Substitutions in a minibinder against chorismate mutase

The binder covered a largely hydrophobic surface of β-strands on a Spirochaetota chorismate mutase, along with the enzyme's N-terminal stretch and a polar patch on a neighboring helix. All structures and binding outcomes here came from computation, not from experiment.

Target sequence: MELPSTISAIRGAICVQDDVPEQIETAAATLYREILALNALQENEVAFLLITQTSDLKSRNPATGLRKAGYCALTPLFCMQELEIEGMLEKVIRMMVVVHHPMEKTVPVFMHGAEMLRPEFAHPSL

Starting binder, 66 residues: DVIDFYANGEGTYKAKVVDDDDTIYDMVVKAESDPSDNGKSNTVDLVIKDKNGKEVFSPYFRVKKQ

Structure prediction before any mutation:
Amino acid sequence: MELPSTISAIRGAICVQDDVPEQIETAAATLYREILALNALQENEVAFLLITQTSDLKSRNPATGLRKAGYCALTPLFCMQELEIEGMLEKVIRMMVVVHHPMEKTVPVFMHGAEMLRPEFAHPSL
Amino acid sequence: DVIDFYANGEGTYKAKVVDDDDTIYDMVVKAESDPSDNGKSNTVDLVIKDKNGKEVFSPYFRVKKQ
Repeated sequence: MELPSTISAIRGAICVQDDVPEQIETAAATLYREILALNALQENEVAFLLITQTSDLKSRNPATGLRKAGYCALTPLFCMQELEIEGMLEKVIRMMVVVHHPMEKTVPVFMHGAEMLRPEFAHPSL
Repeated sequence: DVIDFYANGEGTYKAKVVDDDDTIYDMVVKAESDPSDNGKSNTVDLVIKDKNGKEVFSPYFRVKKQ
């Protein structure tokens, strides 16, 4: 009889310079780390992740890269290729971190060129 | 894309997804506006099935619209 639990979802994106496995792995790990840090989250608060990457990134599954970096050991991870439209930003990994509980504020994270997708959410970058 | 759909869309979104072992699944996301809070949230039914049609991940949740 209970309604479904309310959760929060935090979006992020990061650009990758080249389609090579190490760069995809590093980019995915960097984005995930920053999403957790800027939202003051621990891994055990994360319910699952959805990850997308543009079709020009083919050399590595970014979900594998997160596991390899030692993240998300118990977290469901799913990745998909984006459907493609000419003129879209190239070599982008997008991530949605879904949290077990509601949050009053969330901080979206756009890094390494992906700030262009959501300039209103850009943060002073490091 | 799916990352904008579940919070801001309504209806059904379908895609192929892979896990961290490169196993391929079918994902179906159904999102509806939740009338109980004046439409400020979506109710989301996300179902992931393996190649045999077995549900392997099926969260059902509410998320505030963005």

At the start, the binder's helix lay against target Arg11 and Met96, its first strand paired with target Cys79, and its fourth strand ran over target Phe48 and Ile7. Each step was compared with the working design, the best so far, and substitutions were carried forward only where stated.

With Ile48→Gln, Phe61→Met and Arg62→Gln, the binder's predicted hold on the target loosened sharply. Binder Ile48 had rested on target Phe78, Phe61 on target Ile7 and Phe48, and Arg62 had paired with the target's N-terminal backbone. The variant could not be placed reliably, so the cause remained open.

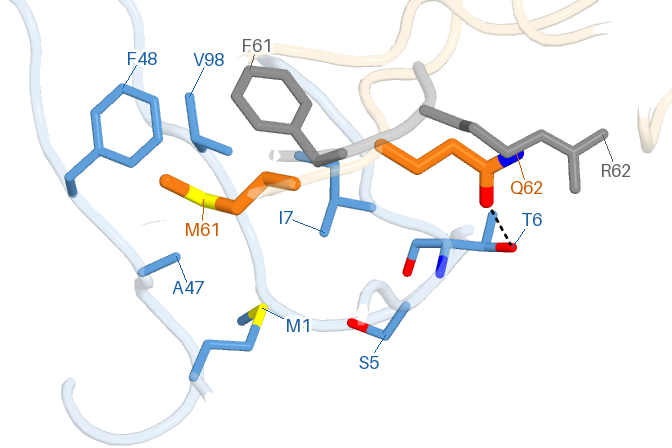
Arg62→Gln and Phe61→Met near target Ser5, Ile7 and Phe48, with old side chains gray, new ones orange and target residues blue. These views use one predicted model apiece and draw its polar contacts as dashes; some don't hold up in repeat predictions, and the text doesn't count them.

Tyr6→Gln and Pro59→Tyr, placed in the working design, seemed strongly favorable to predicted binding. Binder Pro59 had met only target Phe48, whereas tyrosine also reached Ile7 and Ala47. Binder Gln6 gave up the old ring's packing on target Ala9 and Met96. Broader coverage from position 59 plausibly outweighed that loss, though neither substitution was tried alone. Both were kept.

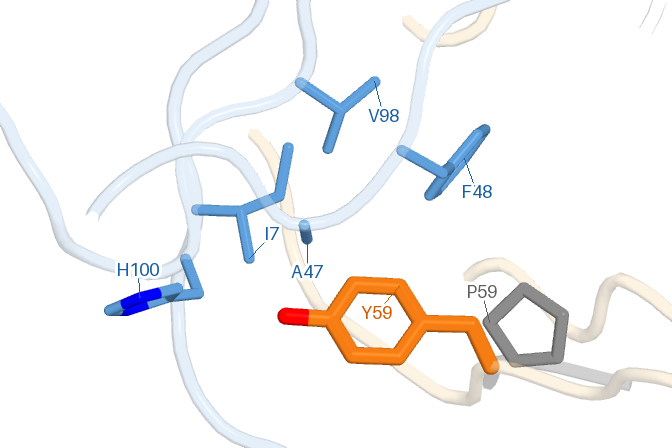
Pro59→Tyr beside target Ile7, Ala47 and Phe48.

Against the working design, the Asp4→Gln, Asp19→Ser and Asp22→Tyr variant ranked far lower for predicted binding. Neutral Gln4 lost the binder's salt bridge to target Arg11, while binder positions 19 and 22 still hydrogen-bonded to target Asn61. The missing charge pair may have contributed, as may packing lost at binder Val2 and Val18.

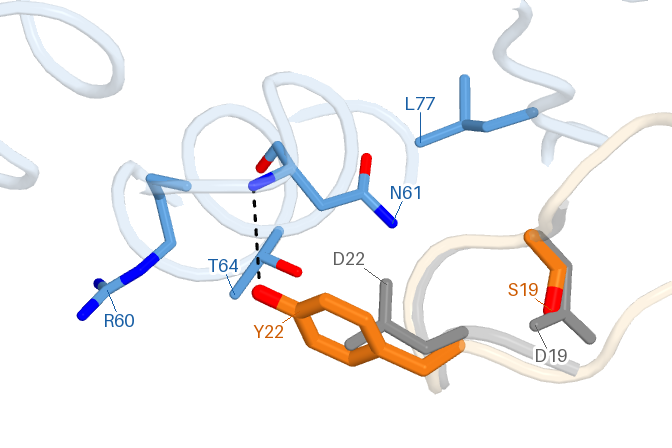
Asp19→Ser and Asp22→Tyr around target Asn61 and Thr64.

Under Val18→Leu and Asp34→Asn, modelled binding was essentially unaffected. Binder Leu18 retained the main-chain hydrogen bond to target Cys79, which needs no particular side chain, but not the packing there. Binder Asn34 only grazed target Leu3.

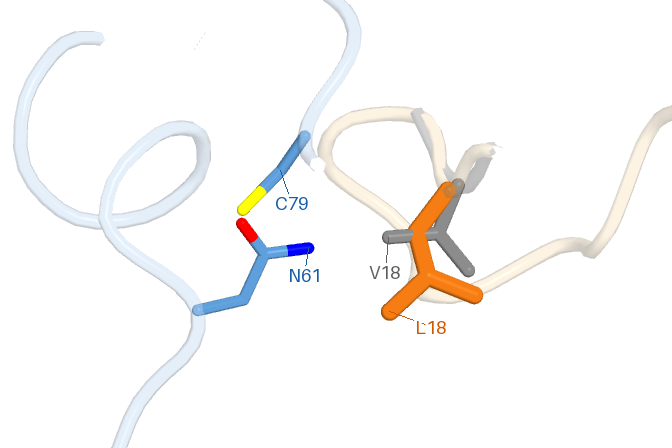
Val18→Leu near target Asn61 and Cys79.

The computed verdict on Asn52→Asp and Tyr59→Lys was that binding worsened. Binder position 52 had no lasting contact in either form. Binder Lys59 still lay on target Phe48 but left Ile7 and Ala47, suggesting that a narrow, charged chain covered this patch less well than a ring.

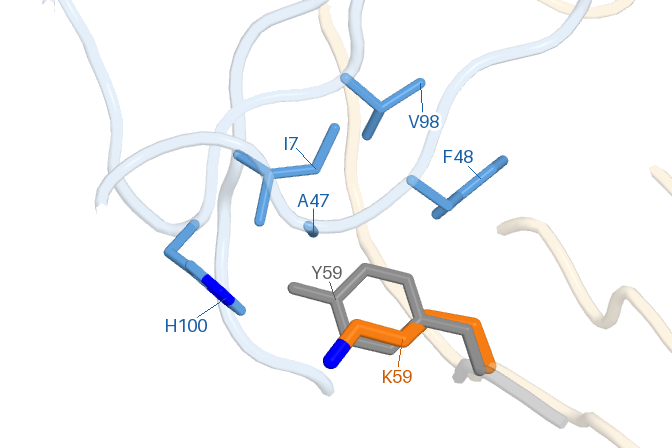
Tyr59→Lys beside target Ile7, Ala47 and Phe48.

With Asp4→Arg, Phe5→Tyr and Tyr13→Arg, the modelled hold loosened. Reversing the charge at binder position 4 removed the salt bridge to target Arg11. Binder Tyr5 lost the phenylalanine's contacts with target Phe48, Leu50 and Met96, perhaps because a hydroxyl suited that nonpolar surface poorly. Position 13 stayed out of the interface.

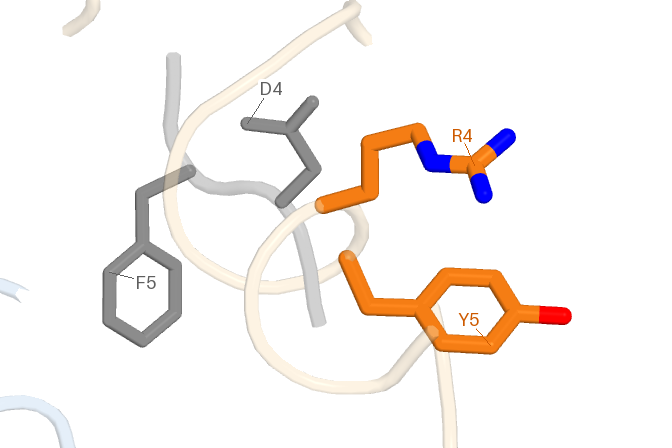
Phe5→Tyr and Asp4→Arg, with the old binder laid onto the new pose and no target residue close enough to draw.

Val2→Tyr, Phe61→Asn and Arg62→Val appeared highly unfavorable to predicted binding. Binder Val2 had sat against target Thr52 and Met96, and Phe61 against target Ile7 and Phe48. Crowding at the first site or a polar amide at the second could have been responsible, but no dependable pose emerged to show it.

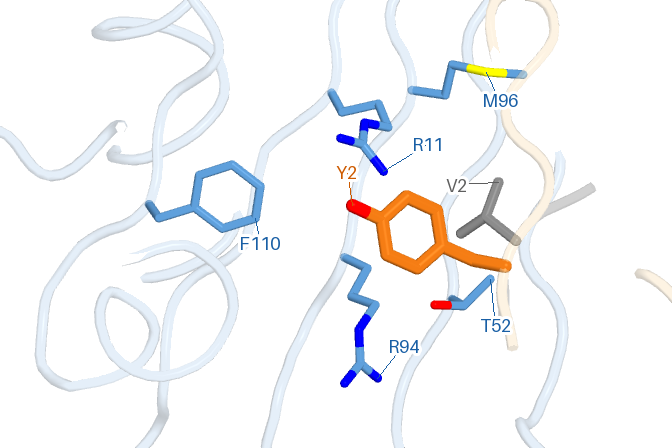
Val2→Tyr near target Thr52, Arg94 and Met96.

Compared with the working design, the Phe5→Val, Tyr59→Trp and Phe61→Asp variant ranked far lower for computed binding. All three original rings had touched target Phe48. A carboxylate would probably be costly in that hydrophobic cluster, although the variant's placement was too uncertain to interpret.

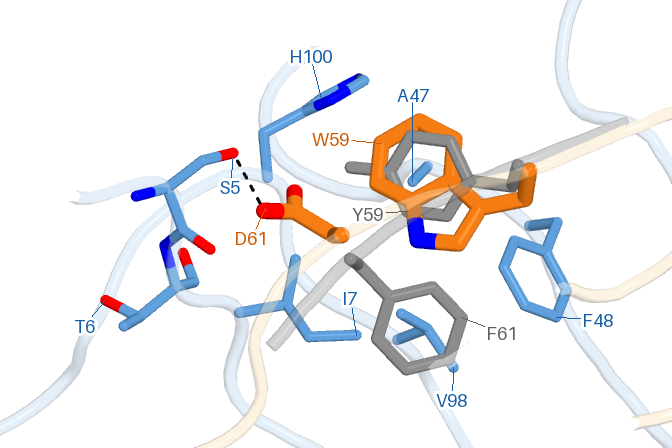
Tyr59→Trp and Phe61→Asp near target Ile7, Phe48 and Val98.

Under Tyr60→Val and Val63→Ile, predicted binding stayed about the same. Binder Val60 met target Pro4 as tyrosine had, so a ring seemed dispensable there. Binder Ile63 extended beyond target Ile7 to Ser8 and Ala9 without evident benefit.

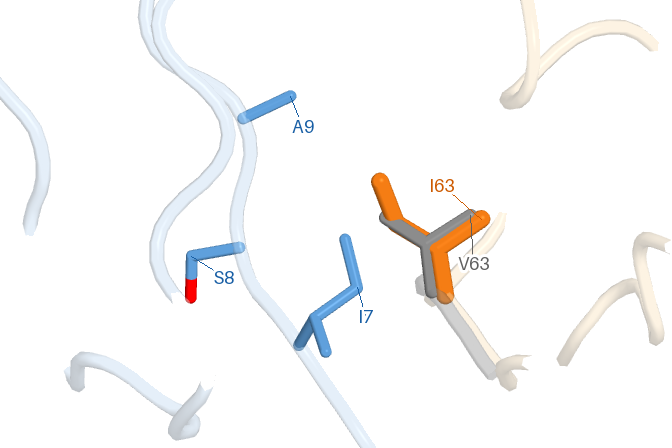
Val63→Ile along target Ile7, Ser8 and Ala9.

For Asp22→Ser and Phe61→Met, the computed verdict was much worse binding. The shorter Ser22 lost the binder's hydrogen bond from that position to target Asn61, whereas Met61 still contacted target Ile7 and Phe48. That pointed tentatively to position 22, but the binder helix also rearranged its contacts.

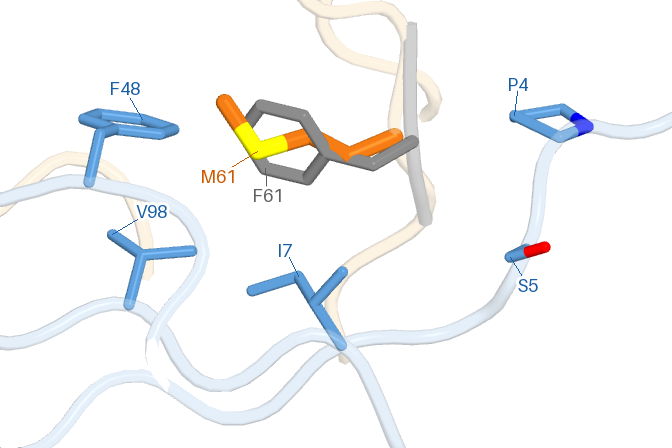
Phe61→Met beside target Ile7, Phe48 and Val98.

With Asp4→Trp, Phe57→Arg and Arg62→Thr, the predicted hold weakened greatly. The substitutions removed the acid paired with target Arg11 and put a charge where binder Phe57 had covered target Phe48, Pro76 and Phe78. Either might have hurt, but the new contacts could not be established.

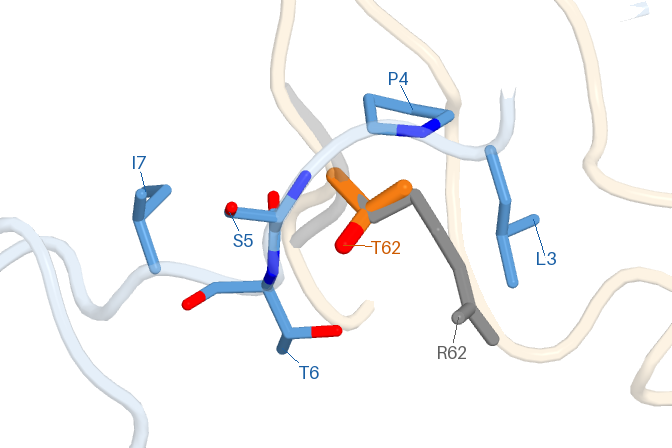
Arg62→Thr near target Pro4, Ser5 and Ile7, with the variant laid onto the earlier design's pose.

Asp4→Ser, Phe5→Leu and Asp19→Glu seemed very unfavorable to modelled binding. Binder Asp4 had paired with target Arg11, Phe5 had lain on target Phe48, Leu50 and Met96, and Asp19 had made a backbone hydrogen bond to target Asn61. No trustworthy complex resulted, though removal of Asp4 again accompanied a decline.

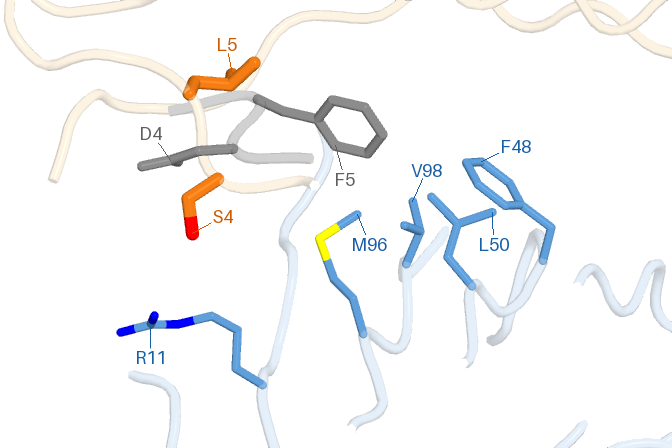
Phe5→Leu and Asp4→Ser near target Arg11, Phe48 and Leu50.

Benchmarked against the working design, the Gln6→Ile, Ala7→Phe and Ala15→Gln variant ranked higher for predicted binding. Three binder positions with little or no contact became engaged: Ile6 with target Met96, Phe7 with target Ala9, Arg11 and Met96, and Gln15 with target Met80. The added packing presumably outweighed losses at binder Val2 and Phe5. All three substitutions were carried forward.

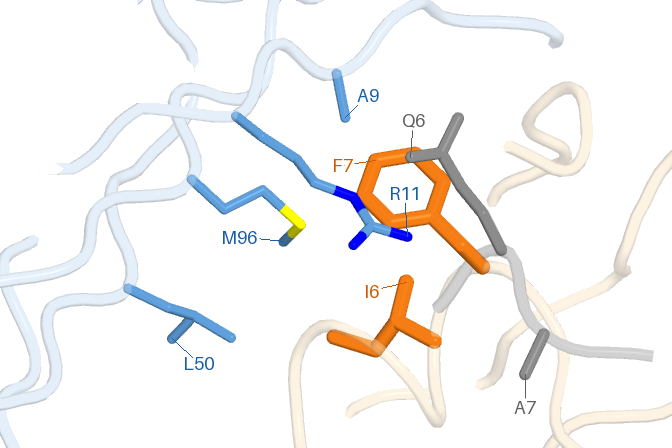
Ala7→Phe and Gln6→Ile near target Ala9, Arg11 and Met96, with the old binder laid onto the new pose.

Under Val18→Phe, Asp20→Phe and Arg62→Asn, computed binding was better. Binder Phe18 preserved the backbone bond to target Cys79 and spread onto Asn61 and Met80. Binder Phe20 still touched target Arg67 but gave up the salt bridge and the bond to target Thr64, while Asn62 stayed paired with target Ser5 but not Ile7. The ring at position 18 was therefore the likeliest source of the gain. All three entered the working design.

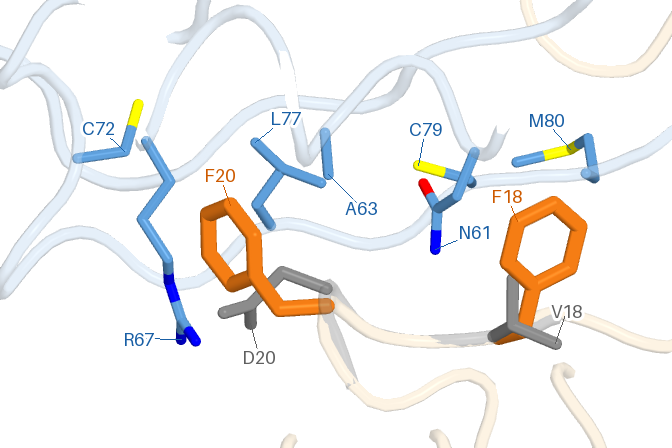
Val18→Phe and Asp20→Phe among target Asn61, Arg67, Cys79 and Met80.

The verdict on Phe20→Tyr and Ile48→Val was that predicted binding held steady. Binder Tyr20 still lay against target Arg67, and binder Val48 still reached target Phe78, consistent with two conservative changes.

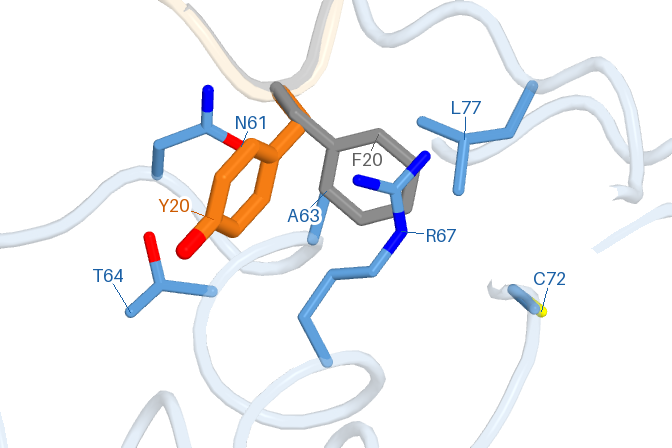
Phe20→Tyr near target Ala63, Thr64 and Arg67.

With Phe20→Asp and Phe61→Met, the modelled hold was about unchanged. Binder Asp20 regained its salt bridge to target Arg67, and Met61 touched target Ile7, Phe48 and Val98. Methionine thus seemed tolerable here, although a gain at one position could have masked a loss at the other.

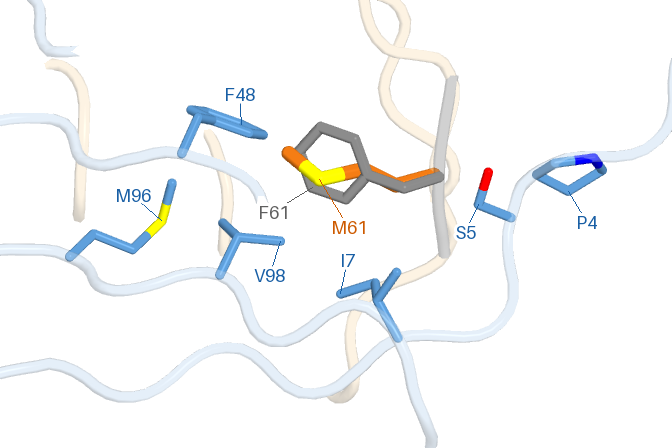
Phe61→Met among target Ile7, Phe48, Met96 and Val98.

Ile3→Phe and Phe20→Asp, placed in the working design, seemed favorable to predicted binding. Binder Phe3 stayed on target Thr52, Arg94, Met95 and Met96 and exchanged Arg11 for the nonpolar Leu50. Binder Asp20 recovered the salt bridge to target Arg67, the packing on Ala63 and the backbone bond to Thr64. Either or both could have helped, and both were kept.

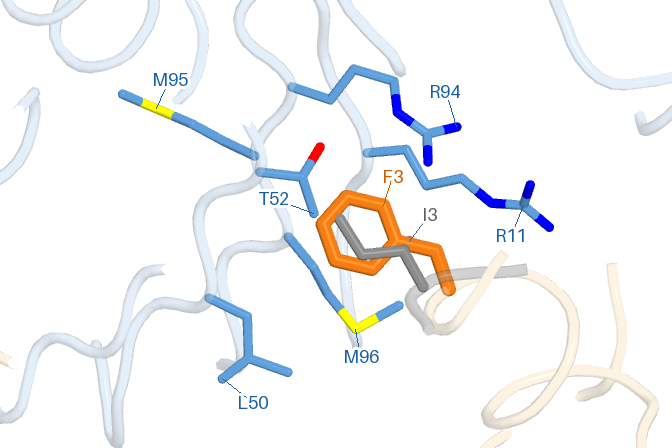
Ile3→Phe near target Leu50, Thr52, Arg94 and Met96.

That design was the best overall, with a confidently modelled interface and predicted binding far better than at the start. It carried Ile3→Phe, Tyr6→Ile, Ala7→Phe, Ala15→Gln, Val18→Phe, Pro59→Tyr and Arg62→Asn.

Final binder: DVFDFIFNGEGTYKQKVFDDDDTIYDMVVKAESDPSDNGKSNTVDLVIKDKNGKEVFSYYFNVKKQ

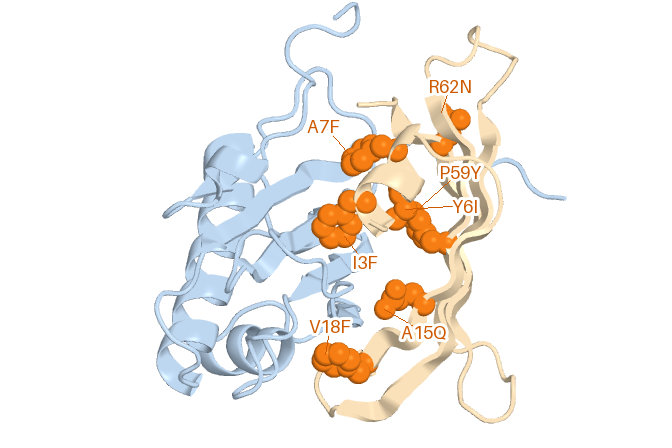
The whole final complex, with the target pale blue, the binder pale orange and side chains that differ from the start as orange spheres.

The predictions favored broad hydrophobic coverage of the target's strands, though every preference was inferred from grouped substitutions. On the binder helix, that meant Phe3, Ile6 and Phe7 around target Met96. On the first strand, it meant an aromatic residue at 18 and a longer side chain at 15, both reaching target Met80. Around target Phe48, the favored binder residues were rings at 57 and 59 and a large nonpolar side chain at 61, with phenylalanine safer than methionine.

Among polar contacts, the predictions favored binder aspartates at 4, 20 and 22, facing target Arg11, Arg67 and Asn61 respectively, although position 20 also accepted a ring. They also favored backbone pairing from binder position 18 to target Cys79, and from position 62, as arginine or asparagine, to the target's N-terminal stretch. The changes to avoid, as far as the models showed, were removing binder Asp4 or Asp22 and replacing the rings at 57, 59 or 61 with charged or small polar side chains.